Scientist: The target is a TraR/DksA family transcriptional regulator from Bacteroidota: MNNDQKKEVITKVFEEIKKTEKTIEEYKEQTKPIAFDKAVGRLSRMDAINNKSITEAALRQAESKLNNLKHVLTQVDKEGFGLCARCKNPIPIGRMFLMPQTSHCVNCAV

The starting design is a 90-residue minibinder: PISPALRRDALRLLDDFADGAPVADVRRAFRRILRRHPDLRAQFDRLRRSDRGDPEVARKVADFDFATGSVDDEASARRLVEALAFLLSQ

The two are predicted to dock like this:
Amino acid sequence: MNNDQKKEVITKVFEEIKKTEKTIEEYKEQTKPIAFDKAVGRLSRMDAINNKSITEAALRQAESKLNNLKHVLTQVDKEGFGLCARCKNPIPIGRMFLMPQTSHCVNCAV
Amino acid sequence: PISPALRRDALRLLDDFADGAPVADVRRAFRRILRRHPDLRAQFDRLRRSDRGDPEVARKVADFDFATGSVDDEASARRLVEALAFLLSQ
């Protein structure tokens, strides 16, 4: 991977990190307890409880994605960046733009 | 869980799209995947059931559903590819 291609990948990863951090912040705000004096009838209260549970699951997924993206940044300057972690063949650069956290070529991604 | 054969075929489609494959080639490859891997729709159905109300999941399932009927331009091909990438990242 040449330096220009590496910089494009790094830029994309940083952009995805910022988006993911914003999403995490939004989900954390949505999982705060609902003020009791704001509660409406039983159905609306049940909807709020269900929405909080769904948002907490999405929060866990976003935190995992963020950790994966940060891991990619720790590898970008290392020998072998852009190579399959298993067979060391190059991973197509376009795949990194579509899946920035990818670590395996098509033949080794199982 | 996604079978190794489905994962490999989907990743190959993603890589071909990223390398500039014509829309017609993406469409043909996707129809081959649908024929060879009837479980693919079930994988998206599982995503929808397991994480109801997540707008990202709903959007990716809708993009997949649309693509089963039509992949006629670069925009629809991109949406399909992004839905497959999302599924493979789960």

How does it sit?

Colleague: Every structure, and every gain, loss or tie in binding, is a computational estimate rather than a measurement. On binder helix 1, Arg7 rests on target Val110, Leu11 on Arg95, Met99 and Val106, Leu14 on Met99, and Ala18 on Gly94. Binder Asp15 meets target Pro92 and forms a salt bridge with Arg95. From helix 5, Val81 touches target Leu98, and Leu88 touches Met99.

Scientist: Binder Ser50, in helix 3, has no stable target contact. Does serine 50 to leucine weaken binding?

Colleague: Yes, it is predicted to. The design has no reliable placement on the target, and the contacts don't explain why. The start remains our template, the best design so far.

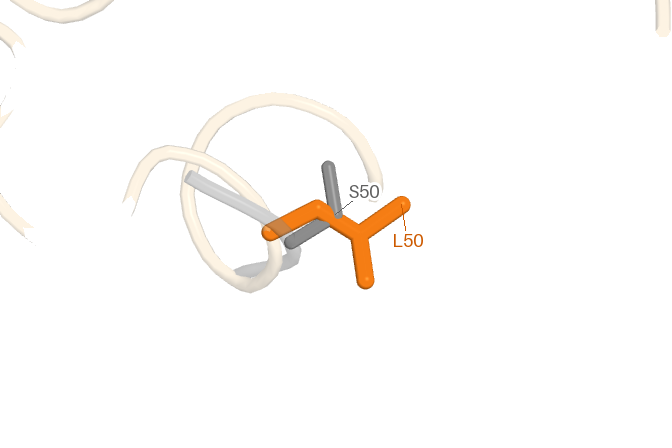
Serine 50 to leucine is overlaid on the template's pose, old side chain gray and new orange, with no target residue (blue elsewhere) near enough to draw. The close-ups each come from a single predicted structure, whose polar contacts are dashed; the discussion ignores those that don't recur across predictions.

Scientist: Binder Asp19, in helix 1, grazes target Pro92, while Val81 sits against Leu98. What is your best estimate for aspartate 19 to histidine with valine 81 to serine?

Colleague: Binding weakens, by this estimate, and the pose is uncertain. Serine may give up nonpolar packing, but the two effects can't be separated.

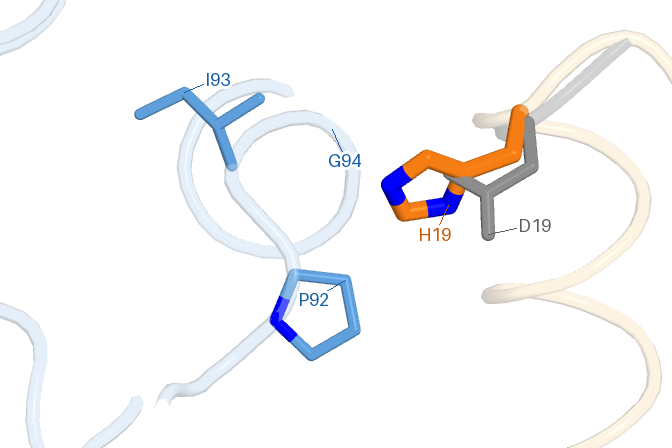
Aspartate 19 to histidine is overlaid near target Pro92, Ile93 and Gly94.

Scientist: Binder Arg7 lies against target Val110. Does the arginine 7 to lysine design bind less or more avidly than the template?

Colleague: Less avidly, by prediction, with no dependable pose. The charge is kept, so arginine's reach or broad tip may matter.

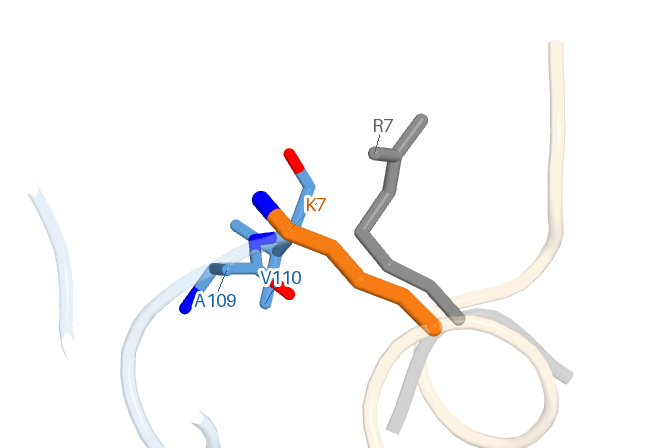
Arginine 7 to lysine is overlaid near target Ala109 and Val110.

Scientist: Binder Ala85, in helix 5, brushes target Leu98 and Met99. In which direction does alanine 85 to aspartate push binding?

Colleague: Downward, as computed, leaving the placement unclear. A carboxylate is probably unwelcome beside those nonpolar side chains.

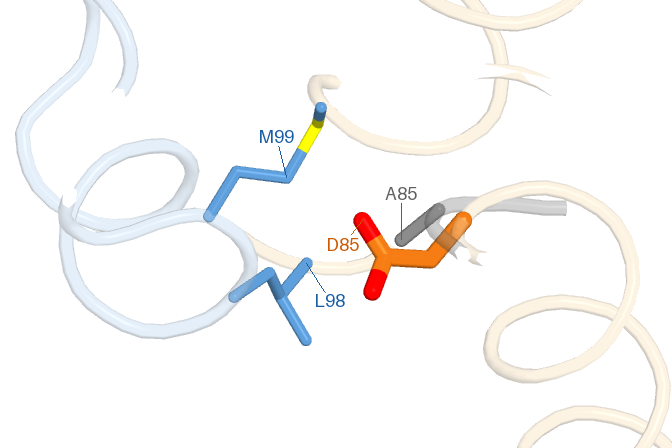
Alanine 85 to aspartate is overlaid near target Leu98 and Met99.

Scientist: Asp54, in a binder loop, has no lasting target partner. Does aspartate 54 to asparagine weaken binding?

Colleague: Yes, in the prediction it does. No trustworthy pose emerges, and the contacts offer no reason.

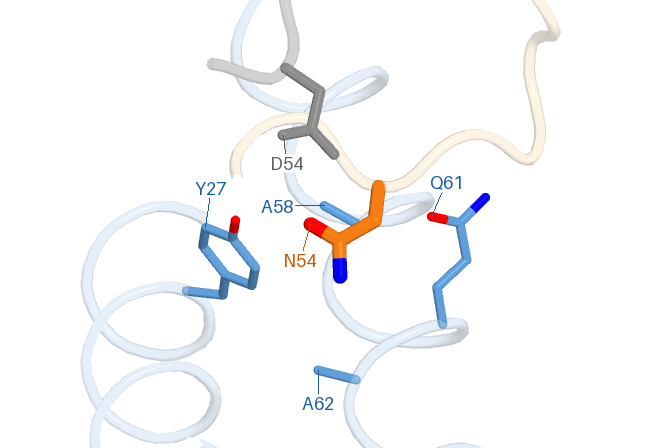
Aspartate 54 to asparagine is overlaid near target Tyr27, Ala58, Gln61 and Ala62.

Scientist: Binder Leu14 touches target Met99, while Asp54 is unengaged. Could you estimate whether leucine 14 to valine with aspartate 54 to valine strengthens, weakens or preserves binding?

Colleague: Weakens, by this estimate, with the pose unresolved. Valine may be too short at position 14, though either replacement could be responsible.

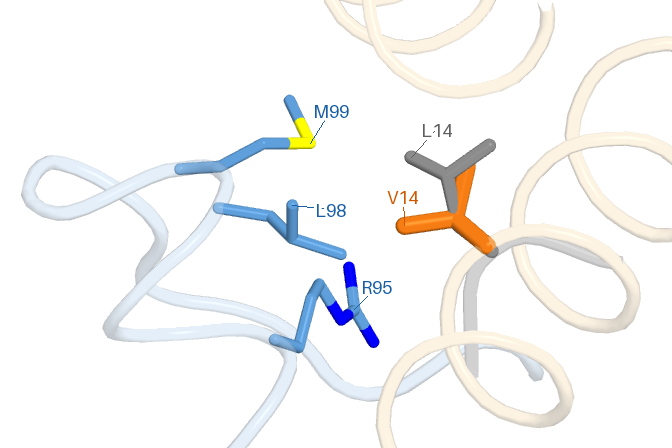
Leucine 14 to valine is overlaid near target Arg95, Leu98 and Met99.

Scientist: Binder Asp15 meets target Pro92 and pairs with Arg95. Does the aspartate 15 to leucine design bind less or more avidly?

Colleague: Less avidly, as modelled, and its placement is doubtful. Leucine cannot form the salt bridge, which is the likely cost.

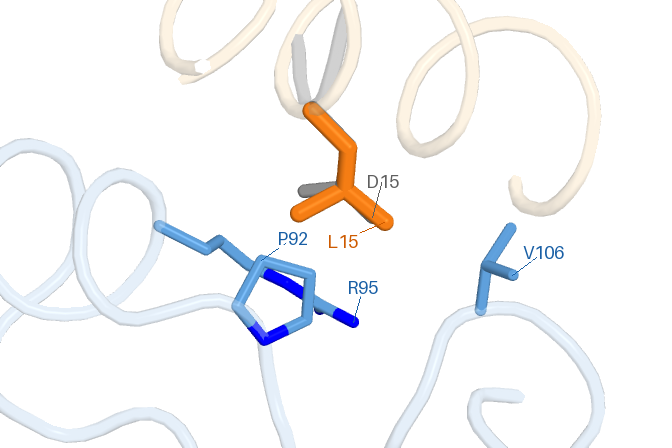
Aspartate 15 to leucine is overlaid near target Pro92, Arg95 and Val106.

Scientist: Val23, in binder helix 2, makes no consistent target contact. Which way does valine 23 to leucine push binding?

Colleague: Downward, by prediction, without a settled pose. The interface contacts don't account for it.

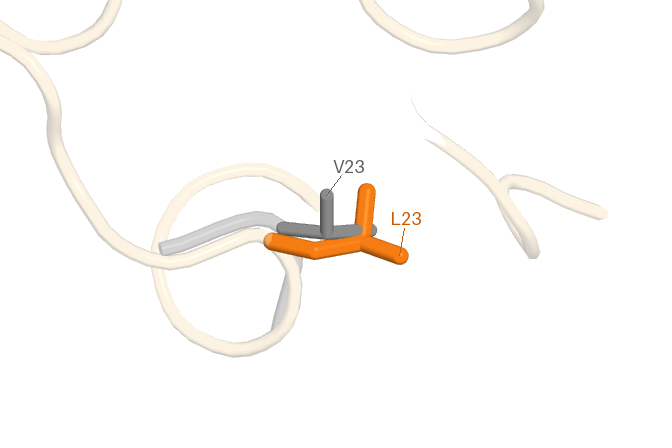
Valine 23 to leucine is overlaid on the template's pose, with no target residue close enough to show.

Scientist: Binder loop residue Asp51 also lacks a regular partner. Does aspartate 51 to arginine weaken binding?

Colleague: No, it greatly strengthens predicted binding. Arg51 hydrogen-bonds to target Thr23 and lies against Thr23 and Tyr27, although binder Leu14 loses its packing with Met99. The long side chain seems to add an anchor on another target helix. This design becomes the template.

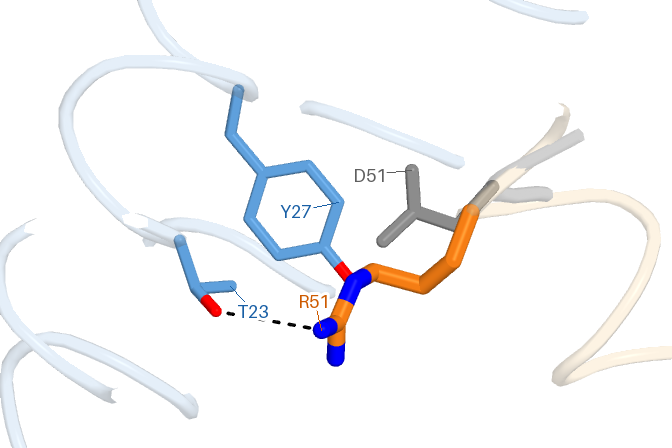
Aspartate 51 to arginine appears beside target Thr23 and Tyr27, with the old binder laid onto the new pose.

Scientist: Binder Asp15 still engages target Pro92 and Arg95. What is your estimate for aspartate 15 to serine?

Colleague: Binding weakens sharply, by this estimate, and the pose becomes unreliable. Neither nonpolar leucine nor polar serine substitutes, suggesting that the negative charge matters.

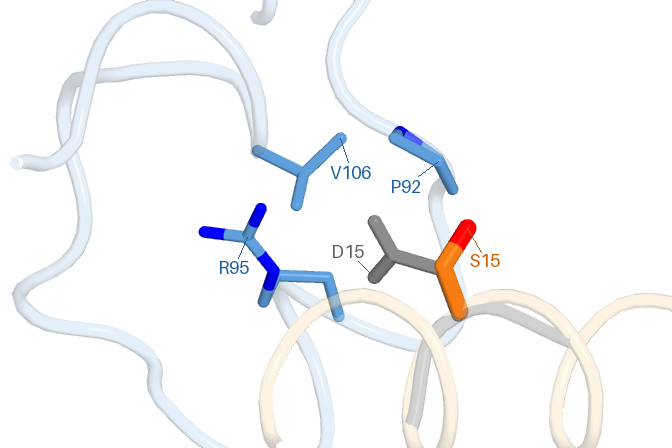
Aspartate 15 to serine is overlaid near target Pro92, Arg95 and Val106.

Scientist: Arg8, in binder helix 1, skims target Val106 and Val110. May I ask whether the arginine 8 to tryptophan design binds less or more avidly?

Colleague: About equally avidly, as computed. Trp8 rests on target Val106 and hydrogen-bonds to Asn107, but these contacts apparently bring no net benefit. The template keeps Arg8.

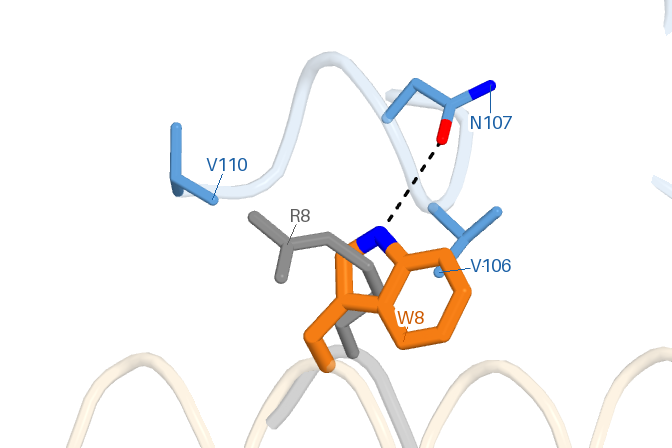
Arginine 8 to tryptophan appears beside target Val106, Asn107 and Val110.

Scientist: Binder Leu14 now leans on target Leu98, and Asp19 just reaches Pro92. In which direction does leucine 14 to isoleucine with aspartate 19 to glutamate push binding?

Colleague: Upward, in the prediction. Glu19 settles against target Pro92, while Ile14 only brushes Arg95, Leu98 and Met99. Binder Arg12 gains a hydrogen bond to target Asn107, Asp15 adds packing against Arg95, and Val81 loses its contact with Leu98. Glutamate's extra length may help, but neither replacement is tested alone. Both enter the template.

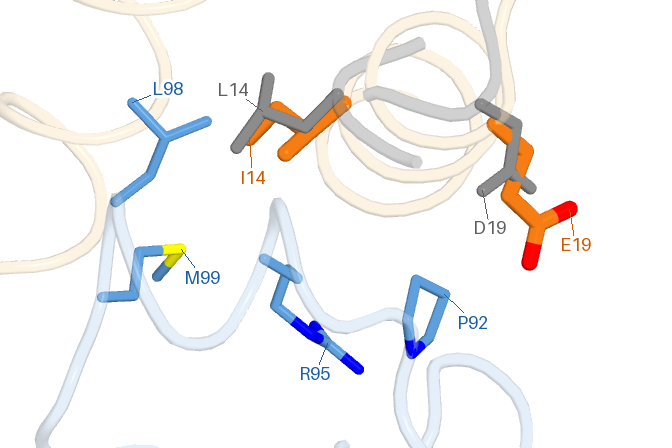
Leucine 14 to isoleucine and aspartate 19 to glutamate appear with target Pro92, Arg95, Leu98 and Met99.

Scientist: Arg12, in binder helix 1, touches target Val106 besides bonding to Asn107, and Glu82, in helix 5, lies against Leu98. Does arginine 12 to leucine with glutamate 82 to isoleucine weaken binding?

Colleague: Yes, predicted binding falls steeply, with no clear placement. Leucine's side chain cannot keep that hydrogen bond, which may contribute, but the replacement at 82 could matter too.

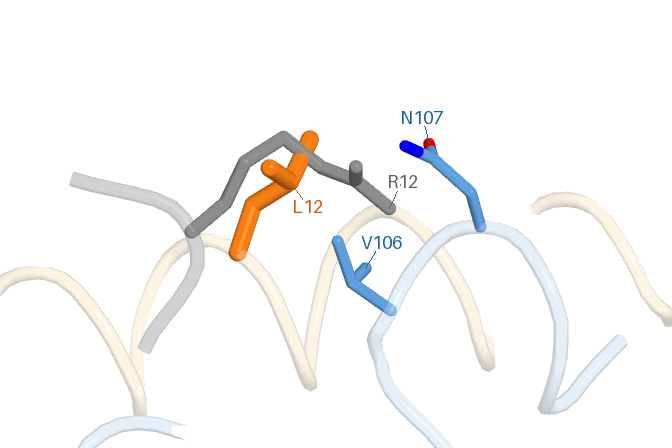
Arginine 12 to leucine appears beside target Val106 and Asn107.

Scientist: Binder Arg51 holds target Thr23 and Tyr27. Could you estimate whether changing arginine 51 to aspartate strengthens, weakens or preserves binding?

Colleague: Weakens, by this estimate. The restored aspartate finds no steady partner, which supports the idea of arginine as an anchor. Arg51 stays.

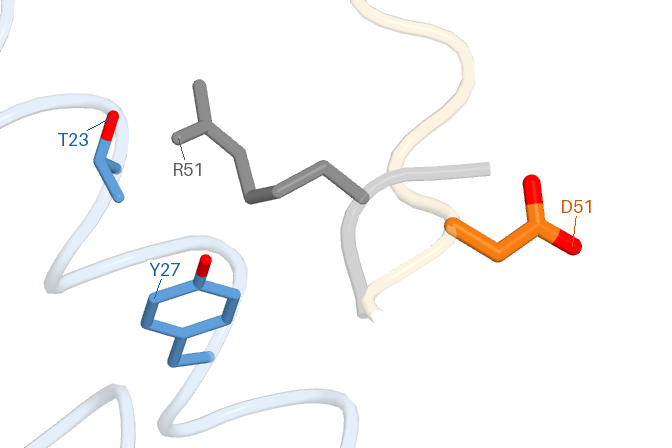
Arginine 51 to aspartate appears beside target Thr23 and Tyr27.

Scientist: In this template, binder Ser50 lightly touches target Tyr27 and Gln30. Does the serine 50 to leucine design bind less or more avidly here?

Colleague: More avidly, as modelled, and it becomes the template. Leu50 nestles against target Ile54, Thr55 and Ala58. The same replacement sets the starting design back, so context matters. Possibly Arg51 now holds this region close enough for leucine to reach a largely nonpolar patch, though the templates also differ at 14 and 19.

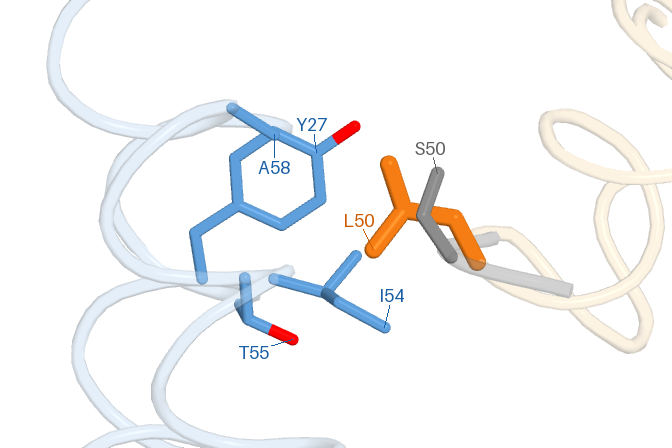
Serine 50 to leucine appears with target Tyr27, Ile54, Thr55 and Ala58.

Scientist: Binder Leu11 sits among target Arg95, Met99 and Val106. In which direction does leucine 11 to lysine push binding?

Colleague: Far downward, by prediction, with no credible pose. Lysine probably puts a charge into a nonpolar contact, next to the already positive Arg95.

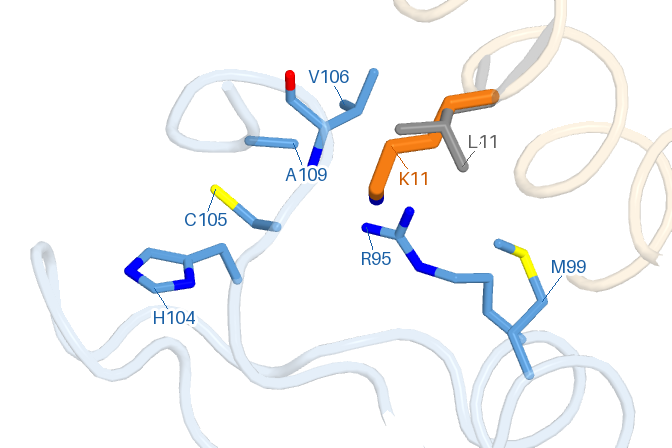
Leucine 11 to lysine is overlaid near target Arg95, Met99, Val106 and their neighbors.

Scientist: Which design is best overall?

Colleague: The one carrying leucine 14 to isoleucine, aspartate 19 to glutamate, serine 50 to leucine and aspartate 51 to arginine: PISPALRRDALRLIDDFAEGAPVADVRRAFRRILRRHPDLRAQFDRLRRLRRGDPEVARKVADFDFATGSVDDEASARRLVEALAFLLSQ

It is predicted to bind far better than the start, with a confidently modelled interface.

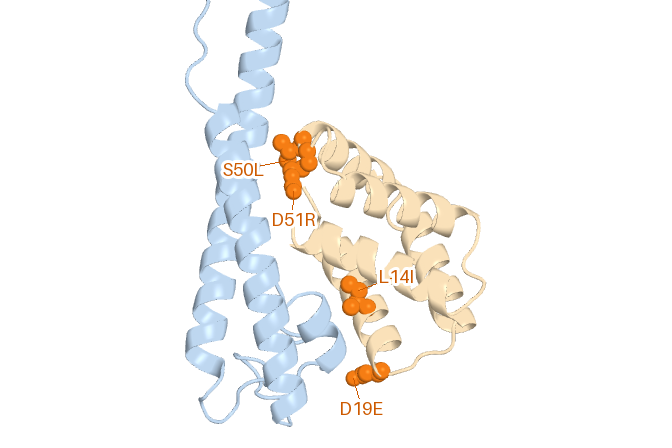
The whole final complex shows the target in pale blue and the binder in pale orange, with side chains that differ from the start as orange spheres.

Scientist: What does this target want from a binder?

Colleague: The predictions favor a grip on two areas. In one, binder helix 1 supplies nonpolar Leu11 against target Arg95, Met99 and Val106, negative Asp15 for Arg95, and long Arg7 over Val110. Binder Arg12, Ala18 and Glu19 meet target Val106, Gly94 and Pro92, respectively. From helix 5, nonpolar Ala85 and Leu88 cover target Met99, while Ser89 hydrogen-bonds to Gln101 and makes a backbone hydrogen bond with Lys65.

In the other, they favor arginine at binder position 51 for target Thr23 and Tyr27 and, in that setting, leucine at 50 for Ile54, Thr55 and Ala58. Binder Glu56 adds a salt bridge to target Lys19. Binder Asp54 ends up near the like-charged target Glu26, but its replacements are tried only on the starting design, where both designs fare worse.

The predictions disfavor lysine at binder positions 7 or 11, aspartate at 51 or 85, and removing the charge at 15. They also caution that added contacts, as with Trp8, need not improve a design.